The site on this target, a DUF3892 domain-containing protein from Leucobacter, poses a problem of mixed chemistry. Tryptophans, methionines and aliphatic side chains lie beside an aspartate and polar loops, so a binder has to cover greasy surface while accommodating polar groups. The binder here was a nanobody, numbered sequentially along its chain. All structures and binding outcomes below came from computation, with no experimental measurement.

Target sequence: MMSIEITHVRYGSTPKSEQTISQVQWRDTASNASGEMGKHALIVWLESQKGAAFVGDGAARSSVDVVQASPKYVRARGSAAGAATLTELPEF

Starting nanobody: QVQLVESGGGLVQPRGSLRLSCAASGFDIEFAAISWYRQAPGKEREMVSTIFIFLSGTNYSDSVKGRFTISRDNAKNTVYLHMNSLKPEDTAVYYCNARLRDGNPWGQGTQVTVSS

Folding the sequences together gives this model.
């Protein structure tokens, strides 16, 4: 399965929250390729293509999934205490 | 059956140009990562460039930045490597590789020779 790391977020409105993330930056450690995408493209990646995304590393690593709200948004989900979140990421 | 076929290699003079093609069949490149690798005699295979088509990301090794460009034509299910300002050290067999949900196919390779 192809998986990408989310490294930075941009918010499109206030307050800054998972729901207001509008864009992300991503990286692929296998090739060092990187890029940016909007929230809708990330949702397509996660839902339609069986692609995966994550944030954090090691025990803190969280998978990124789609929250089925109106409108949809993305959320990091990890099981460990201190699991990484999207809103902790640096902005760009 | 998934398959990658490279073409476009050949003999070229220094500072010359070539365009390599990587034609894919059996899968849609839109949601793949496609990479060019190269291997010179007696050396390990090294990554040259990668493209993520849907995600719109690229990368180049330091040795080719500014000289090589990776691109795609989704209608032809094909990725290209545009090689400019070629040097003798670019001489190698060039392979394309895909990362897919269910596999990691390689092409057979195409020889590029840059001679003085």
């Amino acid at each position: 399965m192809m998986s990408i790391e989310i490294t930075h977020v941009r918010y499109g409105s206030t307050p800054k929250s998972e729901q207001t993330i509008s864009q992300v930056q991503w990286r692929d450690t296998a090739s060092n390729a990187s890029g940016e995408m909007g929230k809708h493209a990330l949702i397509v990646w996660l839902e339609s293509q069986k692609g995966a995304a994550f944030v954090g590393d090691g025990a803190a690593r969280s998978s990124v999934d789609v929250v089925q709200a109106s409108p949809k948004y993305v959320r990091a989900r990890g099981s460990a205490a201190g699991a990484a979140t999207l809103t902790e990421l640096p902005e760009f | 059956q998934v398959q990658l076929v490279e073409s476009g290699g050949g003999l070229v003079q220094p500072r010359g140009s070539l365009r390599l093609s990587c034609a894919a069949s059996g899968f849609d490149i839109e949601f793949a990562a496609i990479s060019w690798y190269r291997q010179a005699p007696g050396k390990e295979r090294e990554m040259v460039s990668t493209i993520f088509i849907f995600l719109s990301g690229t990368n180049y090794s330091d040795s080719v930045k500014g000289r090589f460009t990776i691109s795609r034509d989704n209608a032809k299910n094909t990725v290209y490597l545009h090689m400019n300002s070629l040097k003798p050290e670019d001489t190698a067999v060039y392979y394309c590789n895909a990362r897919l949900r269910d596999g990691n196919p390689w092409g057979q390779g195409t020889q590029v020779t840059v001679s003085s």

## Mutant 1: position 99

The first substitution was R to T at position 99 in CDR3, where the arginine formed a salt bridge with target D28. The result was a large predicted loss, and no reliable binding pose emerged. Threonine is short and neutral, so it probably left the carboxylate without a partner.

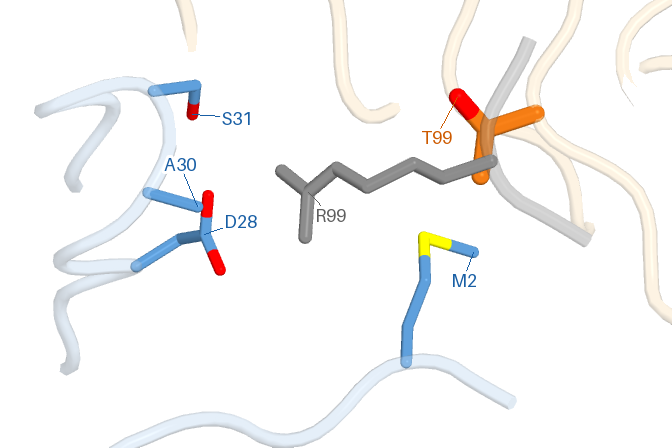
R to T at position 99 beside target D28 and A30, with the old side chain gray, the new one orange and target residues blue. Dashes in these pictures mark polar contacts in a single prediction; some don't hold up in repeat predictions, and the text doesn't count them.

## Mutant 2: position 55

L to F at position 55 changed a CDR2 leucine that lay against target I4, W26, M37 and W45. Predicted affinity was lower. The ring reached the same residues, while binder A33 picked up target M2 and binder N59 left target N32. These small shifts did not explain the loss.

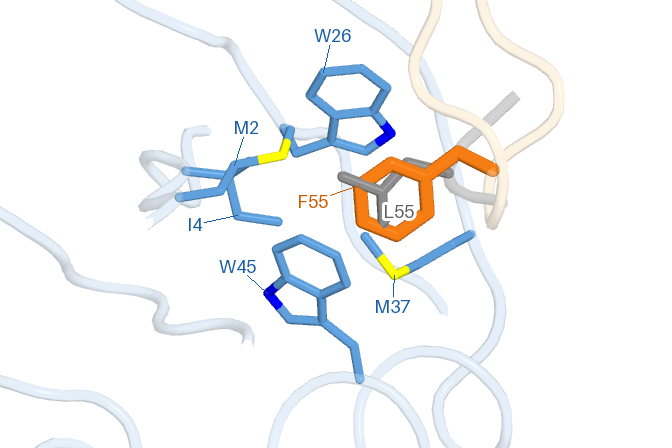
L to F at position 55, with target I4, W26, M37 and W45.

## Mutant 3: position 99

R to L at position 99 put a hydrocarbon in place of the arginine paired with target D28. This was predicted to be very harmful, and the complex could not be modelled with confidence. Leucine mimics part of arginine's greasy stem but lacks its charge, the likely missing ingredient.

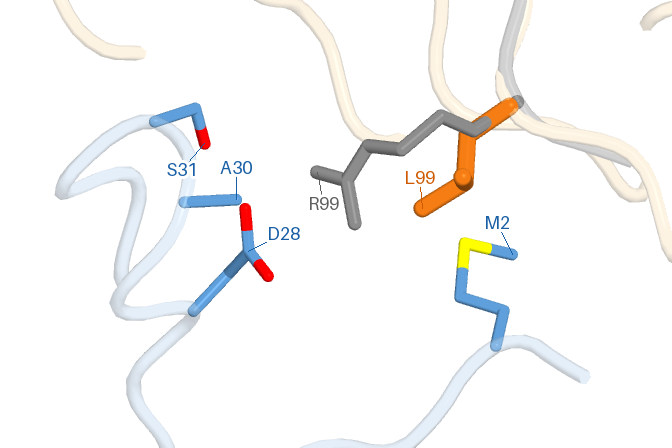
R to L at position 99, overlaid on the earlier pose near target D28 and A30.

## Mutant 4: position 58

T to S at position 58 removed a methyl from a CDR2 residue that only grazed target A33 and S34. The substitution was predicted to be harmless but offered no gain, and was not kept. Serine grazed the same residues, suggesting that the methyl contributed little.

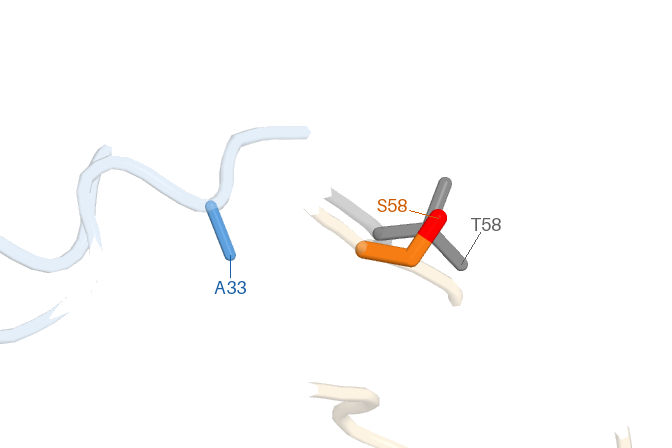
T to S at position 58, with target A33.

## Mutant 5: positions 32, 52 and 102

This mutant combined A to V at position 32, F to L at position 52 and D to G at position 102. Binder A32 had brushed target M2, F52 had rested on target M2, W26, D28 and A33, and D102 had no persistent contact. Predicted affinity was higher, and this became the working design.

L52 kept the old partners except target A33, V32 still brushed M2, and G102 lightly touched target M1. Binder L100 gained a backbone-to-backbone hydrogen bond with M1, while binder A33 and N59 packed against target M2 and S31, respectively. The nanobody may have settled closer to the target's N terminus, but no single substitution could be credited.

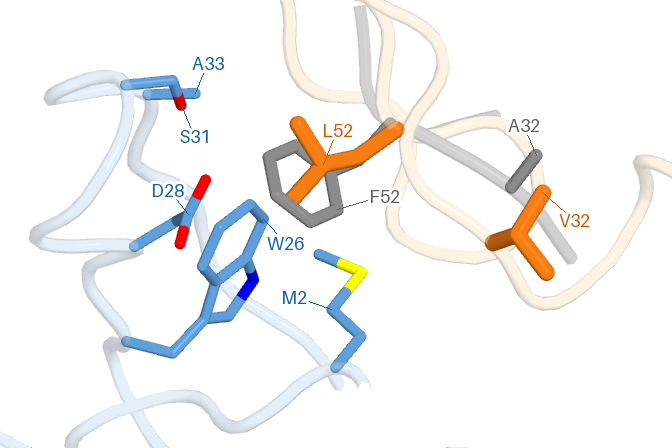
F to L at position 52 and A to V at position 32, with target M2, W26 and D28.

## Mutant 6: position 31

R replaced F at position 31, where the CDR1 ring lay on target W45, S48 and K50. The outcome was a predicted loss. Arginine only skimmed target M2, S48 and Q49, and neighboring contacts rearranged. Giving up the packing on W45 probably cost something, as might placing a positive charge near K50.

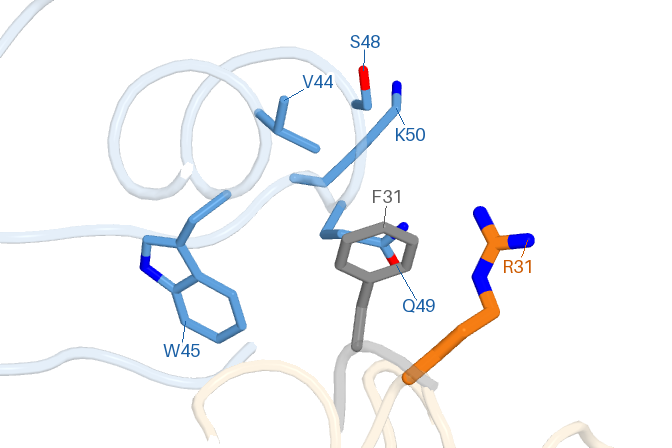
F to R at position 31, with target W45, S48 and K50.

## Mutant 7: position 55

L to V at position 55 shortened the side chain covering target I4, W26, M37 and W45. Predicted affinity was far lower, with no dependable pose. Valine is hydrophobic too, but it branches near the backbone and probably could not reach across this patch.

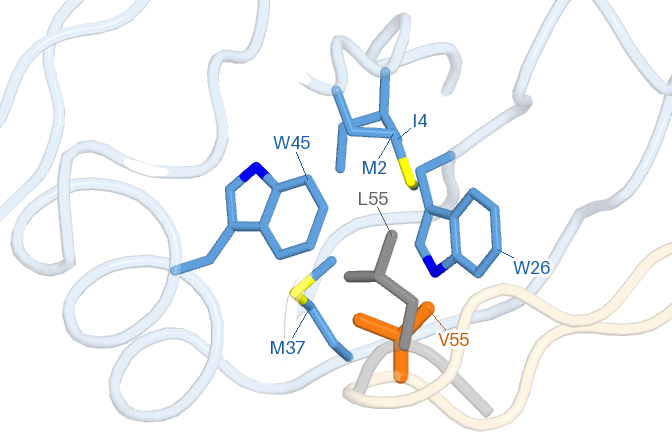
L to V at position 55, with target I4, W26, M37 and W45.

## Mutant 8: positions 31, 32 and 99

F to I at position 31, V to L at position 32 and R to Y at position 99 came together. The old residues had, respectively, covered target W45, S48 and K50, brushed M2 and paired with D28. A large predicted loss followed, and the binding mode was uncertain. Removing arginine could have been enough, given the earlier substitutions there, though the effects were inseparable.

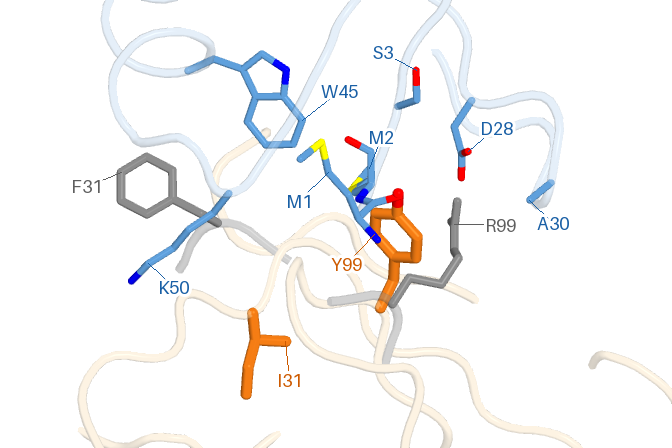
R to Y at position 99 and F to I at position 31, overlaid on the earlier pose near target D28, W45 and K50.

## Mutant 9: position 56

S to G at position 56 altered a CDR2 residue with no lasting target contact. It was predicted to be helpful and entered the working design. Glycine made no lasting contact either, but the backbone of binder F31 gained a hydrogen bond to target W45. Glycine's conformational freedom may have let the loop seat better, an indirect effect the contacts could not establish.

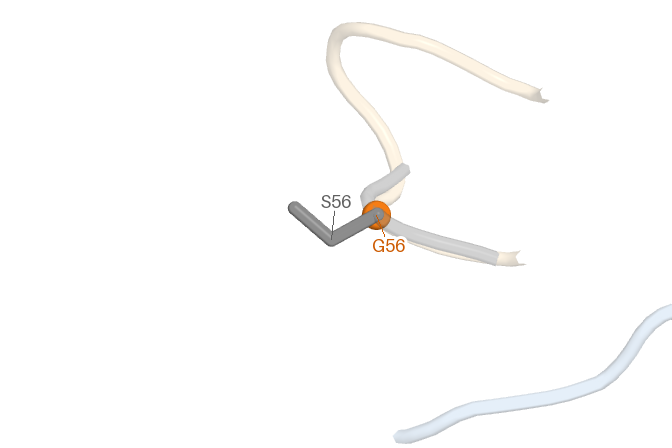
S to G at position 56, with no target residue close enough to draw.

## Mutant 10: positions 54, 55 and 100

Here the substitutions were F to S at position 54, L to D at position 55 and L to R at position 100. F54 had covered target A41, V44 and W45, L55 the adjoining hydrophobic patch, and L100 had bonded to target M1 through its backbone. The combination was predicted to be severely harmful and gave no credible pose. Polar groups facing greasy surface, particularly a carboxylate, were a plausible cause, although none was tested alone.

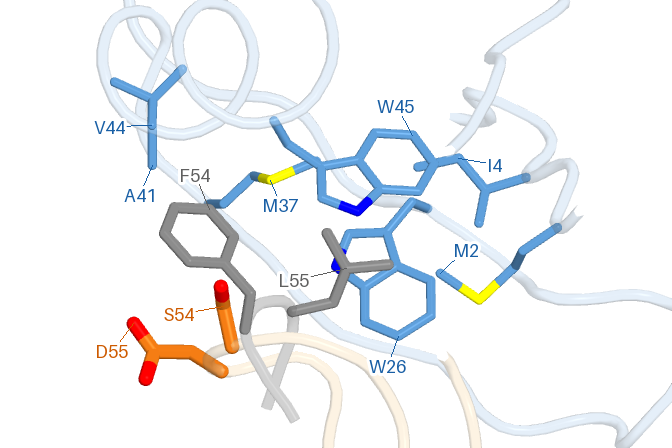
L to D at position 55 and F to S at position 54, overlaid on the earlier pose near target W26, V44 and W45.

## Mutant 11: position 99

R to H at position 99 exchanged the partner of target D28 for an imidazole. Predicted affinity fell steeply, and no pose was trustworthy. Histidine is shorter and mostly neutral, so polarity alone apparently could not replace a long, charged side chain.

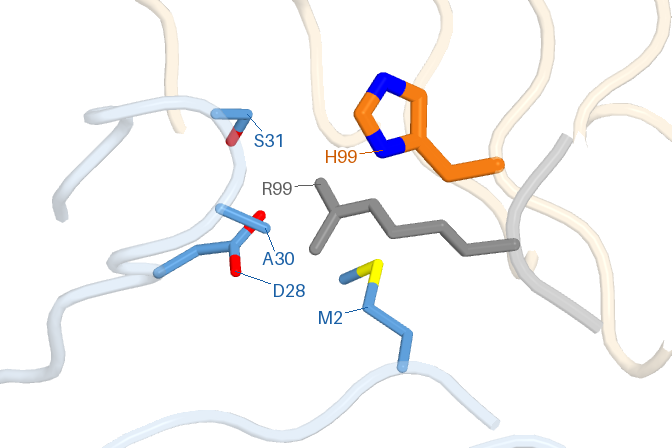
R to H at position 99, with target D28 and A30.

## Mutant 12: positions 52, 57 and 59

CDR2 received L to A at position 52, G to F at position 57 and N to T at position 59. L52 had contacted target M2, W26 and D28, G57 had grazed W26, A33 and S34, and N59 had lain along S31, N32 and A33. The predicted loss was large.

A52 retained only target M2 and T59 only A33, while F57 reached M2, W26 and A33. Binder F31 lost its hold on target W45, and L55 left target M37. Moving bulk along the loop may have displaced the main hydrophobic contacts.

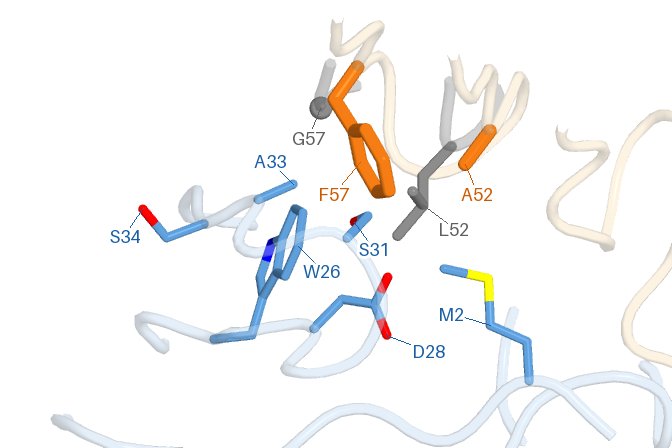
G to F at position 57 and L to A at position 52, with target M2, W26, D28 and A33.

## Mutant 13: position 55

L to F at position 55 was tried in the current background, where leucine still touched target I4, W26, M37 and W45. This time there was a predicted gain, and F55 joined the working design. The ring kept those partners and added target M2. Binder F54 reached target M37, and R99 packed on target M1 and A30.

The same substitution had been predicted to be harmful in the starting nanobody. Perhaps the smaller L52 or the flexible G56 now made room for the ring, though positions 32 and 102 also differed.

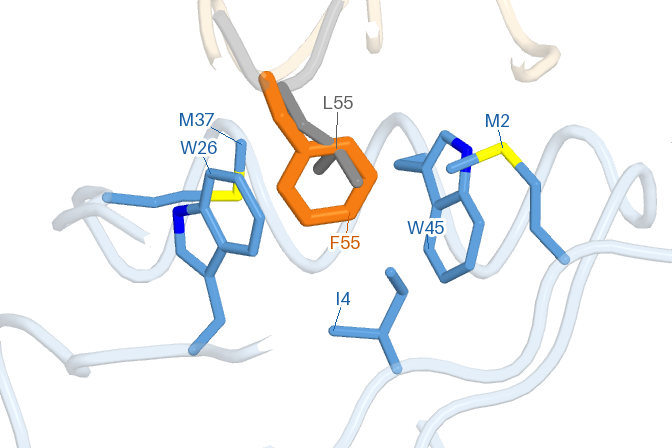
L to F at position 55, with target M2, I4, W26, M37 and W45.

## Mutant 14: position 101

R to Y at position 101 replaced a CDR3 arginine that leaned on target M1 and hydrogen-bonded to the backbone of target Q49. Predicted affinity was much lower. Tyrosine kept M1 but not the hydrogen bond, and binder R99 lost its packing on target M1 and A30. Arginine's flexible reach to that backbone probably helped anchor CDR3.

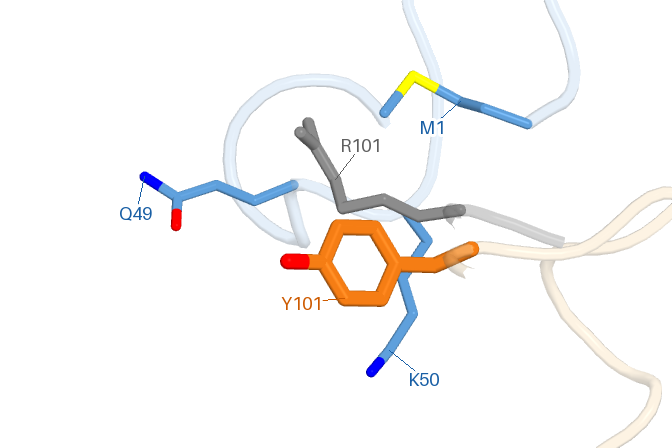
R to Y at position 101, with target M1, Q49 and K50.

## Mutant 15: position 101

R to W at position 101 put an indole where arginine bridged target M1 and Q49. It was predicted to be strongly harmful. Tryptophan packed on target M1 and K50, but the Q49 hydrogen bond disappeared, as did that between binder F31 and target W45. Aromatic packing seemingly could not repay the lost polar contacts.

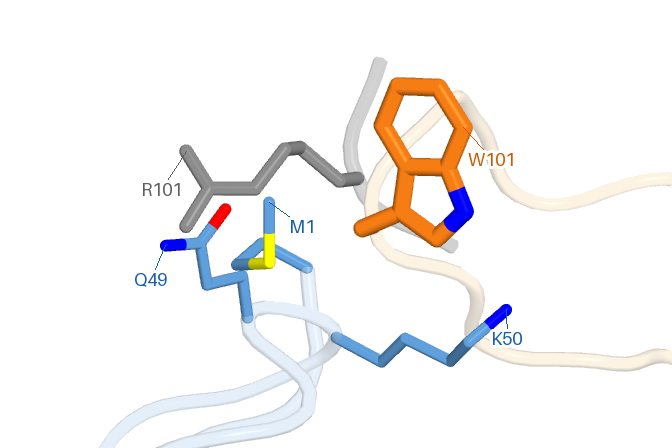
R to W at position 101, with target M1, Q49 and K50.

## Mutant 16: positions 52, 57 and 59

This mutant carried L to W at position 52, G to Y at position 57 and N to L at position 59. L52 had sat on target M2, W26 and D28, G57 had skimmed W26, and N59 had touched A33. Predicted affinity dropped sharply.

W52 traded target W26 for S31 and A33, Y57 met W26, A33 and S34, and L59 made no stable contact. Binder M47 and T50 both left target S31. The added rings may have propped the surfaces apart.

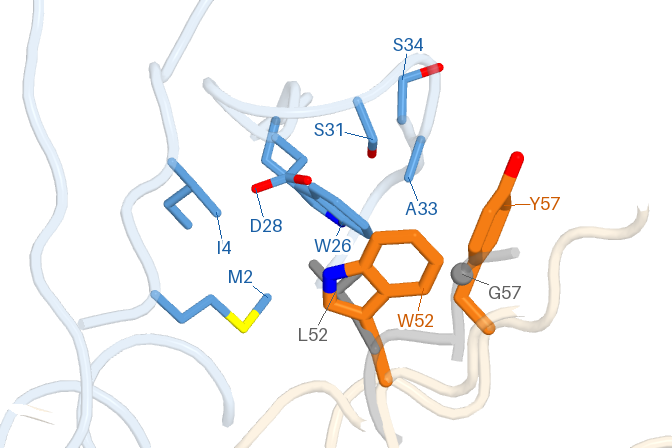
L to W at position 52 and G to Y at position 57, with target W26, D28, S31 and A33.

## Mutant 17: positions 31, 52 and 101

F to L at position 31 accompanied L to V at position 52 and R to Y at position 101. The old residues had engaged target W45, S48 and K50; M2, W26 and D28; and M1 and Q49, respectively. Together they produced a large predicted loss.

V52 kept its partners, but L31 lost target S48 and the W45 hydrogen bond, and Y101 packed only on K50. Tyrosine there had been very harmful to predicted affinity by itself, so the other substitutions could not be judged.

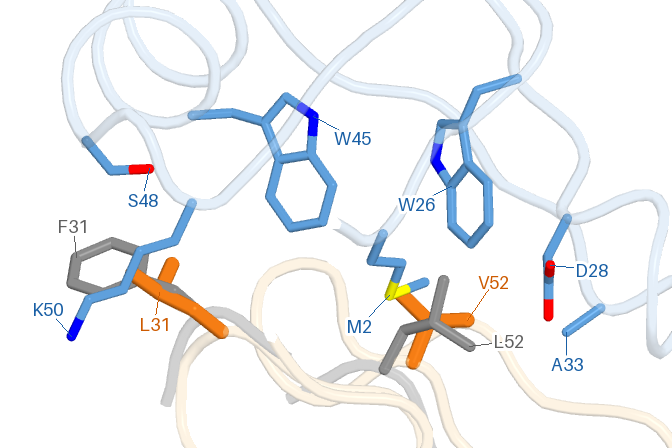
L to V at position 52 and F to L at position 31, with target M2, W26, W45 and K50.

## What the target wants

The best design was mutant 13, carrying V32, L52, F55, G56 and G102. Its modelled interface was confident, and its predicted affinity was far higher than that of the starting nanobody.

Final nanobody: QVQLVESGGGLVQPRGSLRLSCAASGFDIEFVAISWYRQAPGKEREMVSTILIFFGGTNYSDSVKGRFTISRDNAKNTVYLHMNSLKPEDTAVYYCNARLRGGNPWGQGTQVTVSS

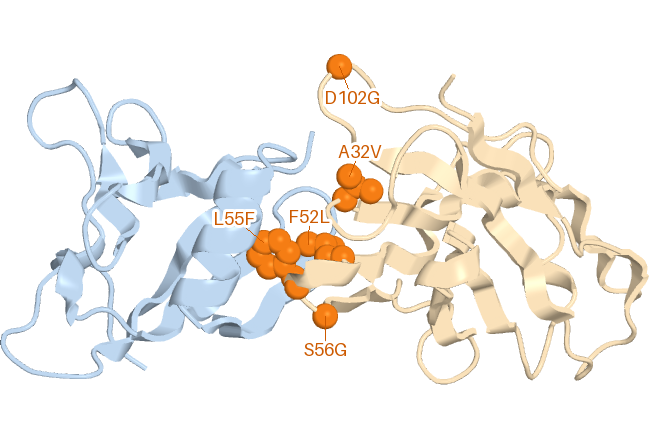
The final complex, with the target pale blue, the binder pale orange and side chains that differ from the start as orange spheres.

The predictions favored a hydrophobic core flanked by arginines. Binder F31, F54 and F55 gathered around target W45, while L52 and F55 covered W26 and M2. Position 55 needed a hydrophobe larger than valine, with the choice of leucine or phenylalanine depending on the background. Binder R99 supplied the charge for target D28, R101 reached the Q49 backbone, and the L100 backbone held M1. Glycine was preferred at position 56, despite making no steady contact.

The predictions argued against replacing either arginine and against a positive charge at position 31. Less certainly, since these came only in combinations, they disfavored polar residues at positions 54 and 55 and aromatic bulk at position 57.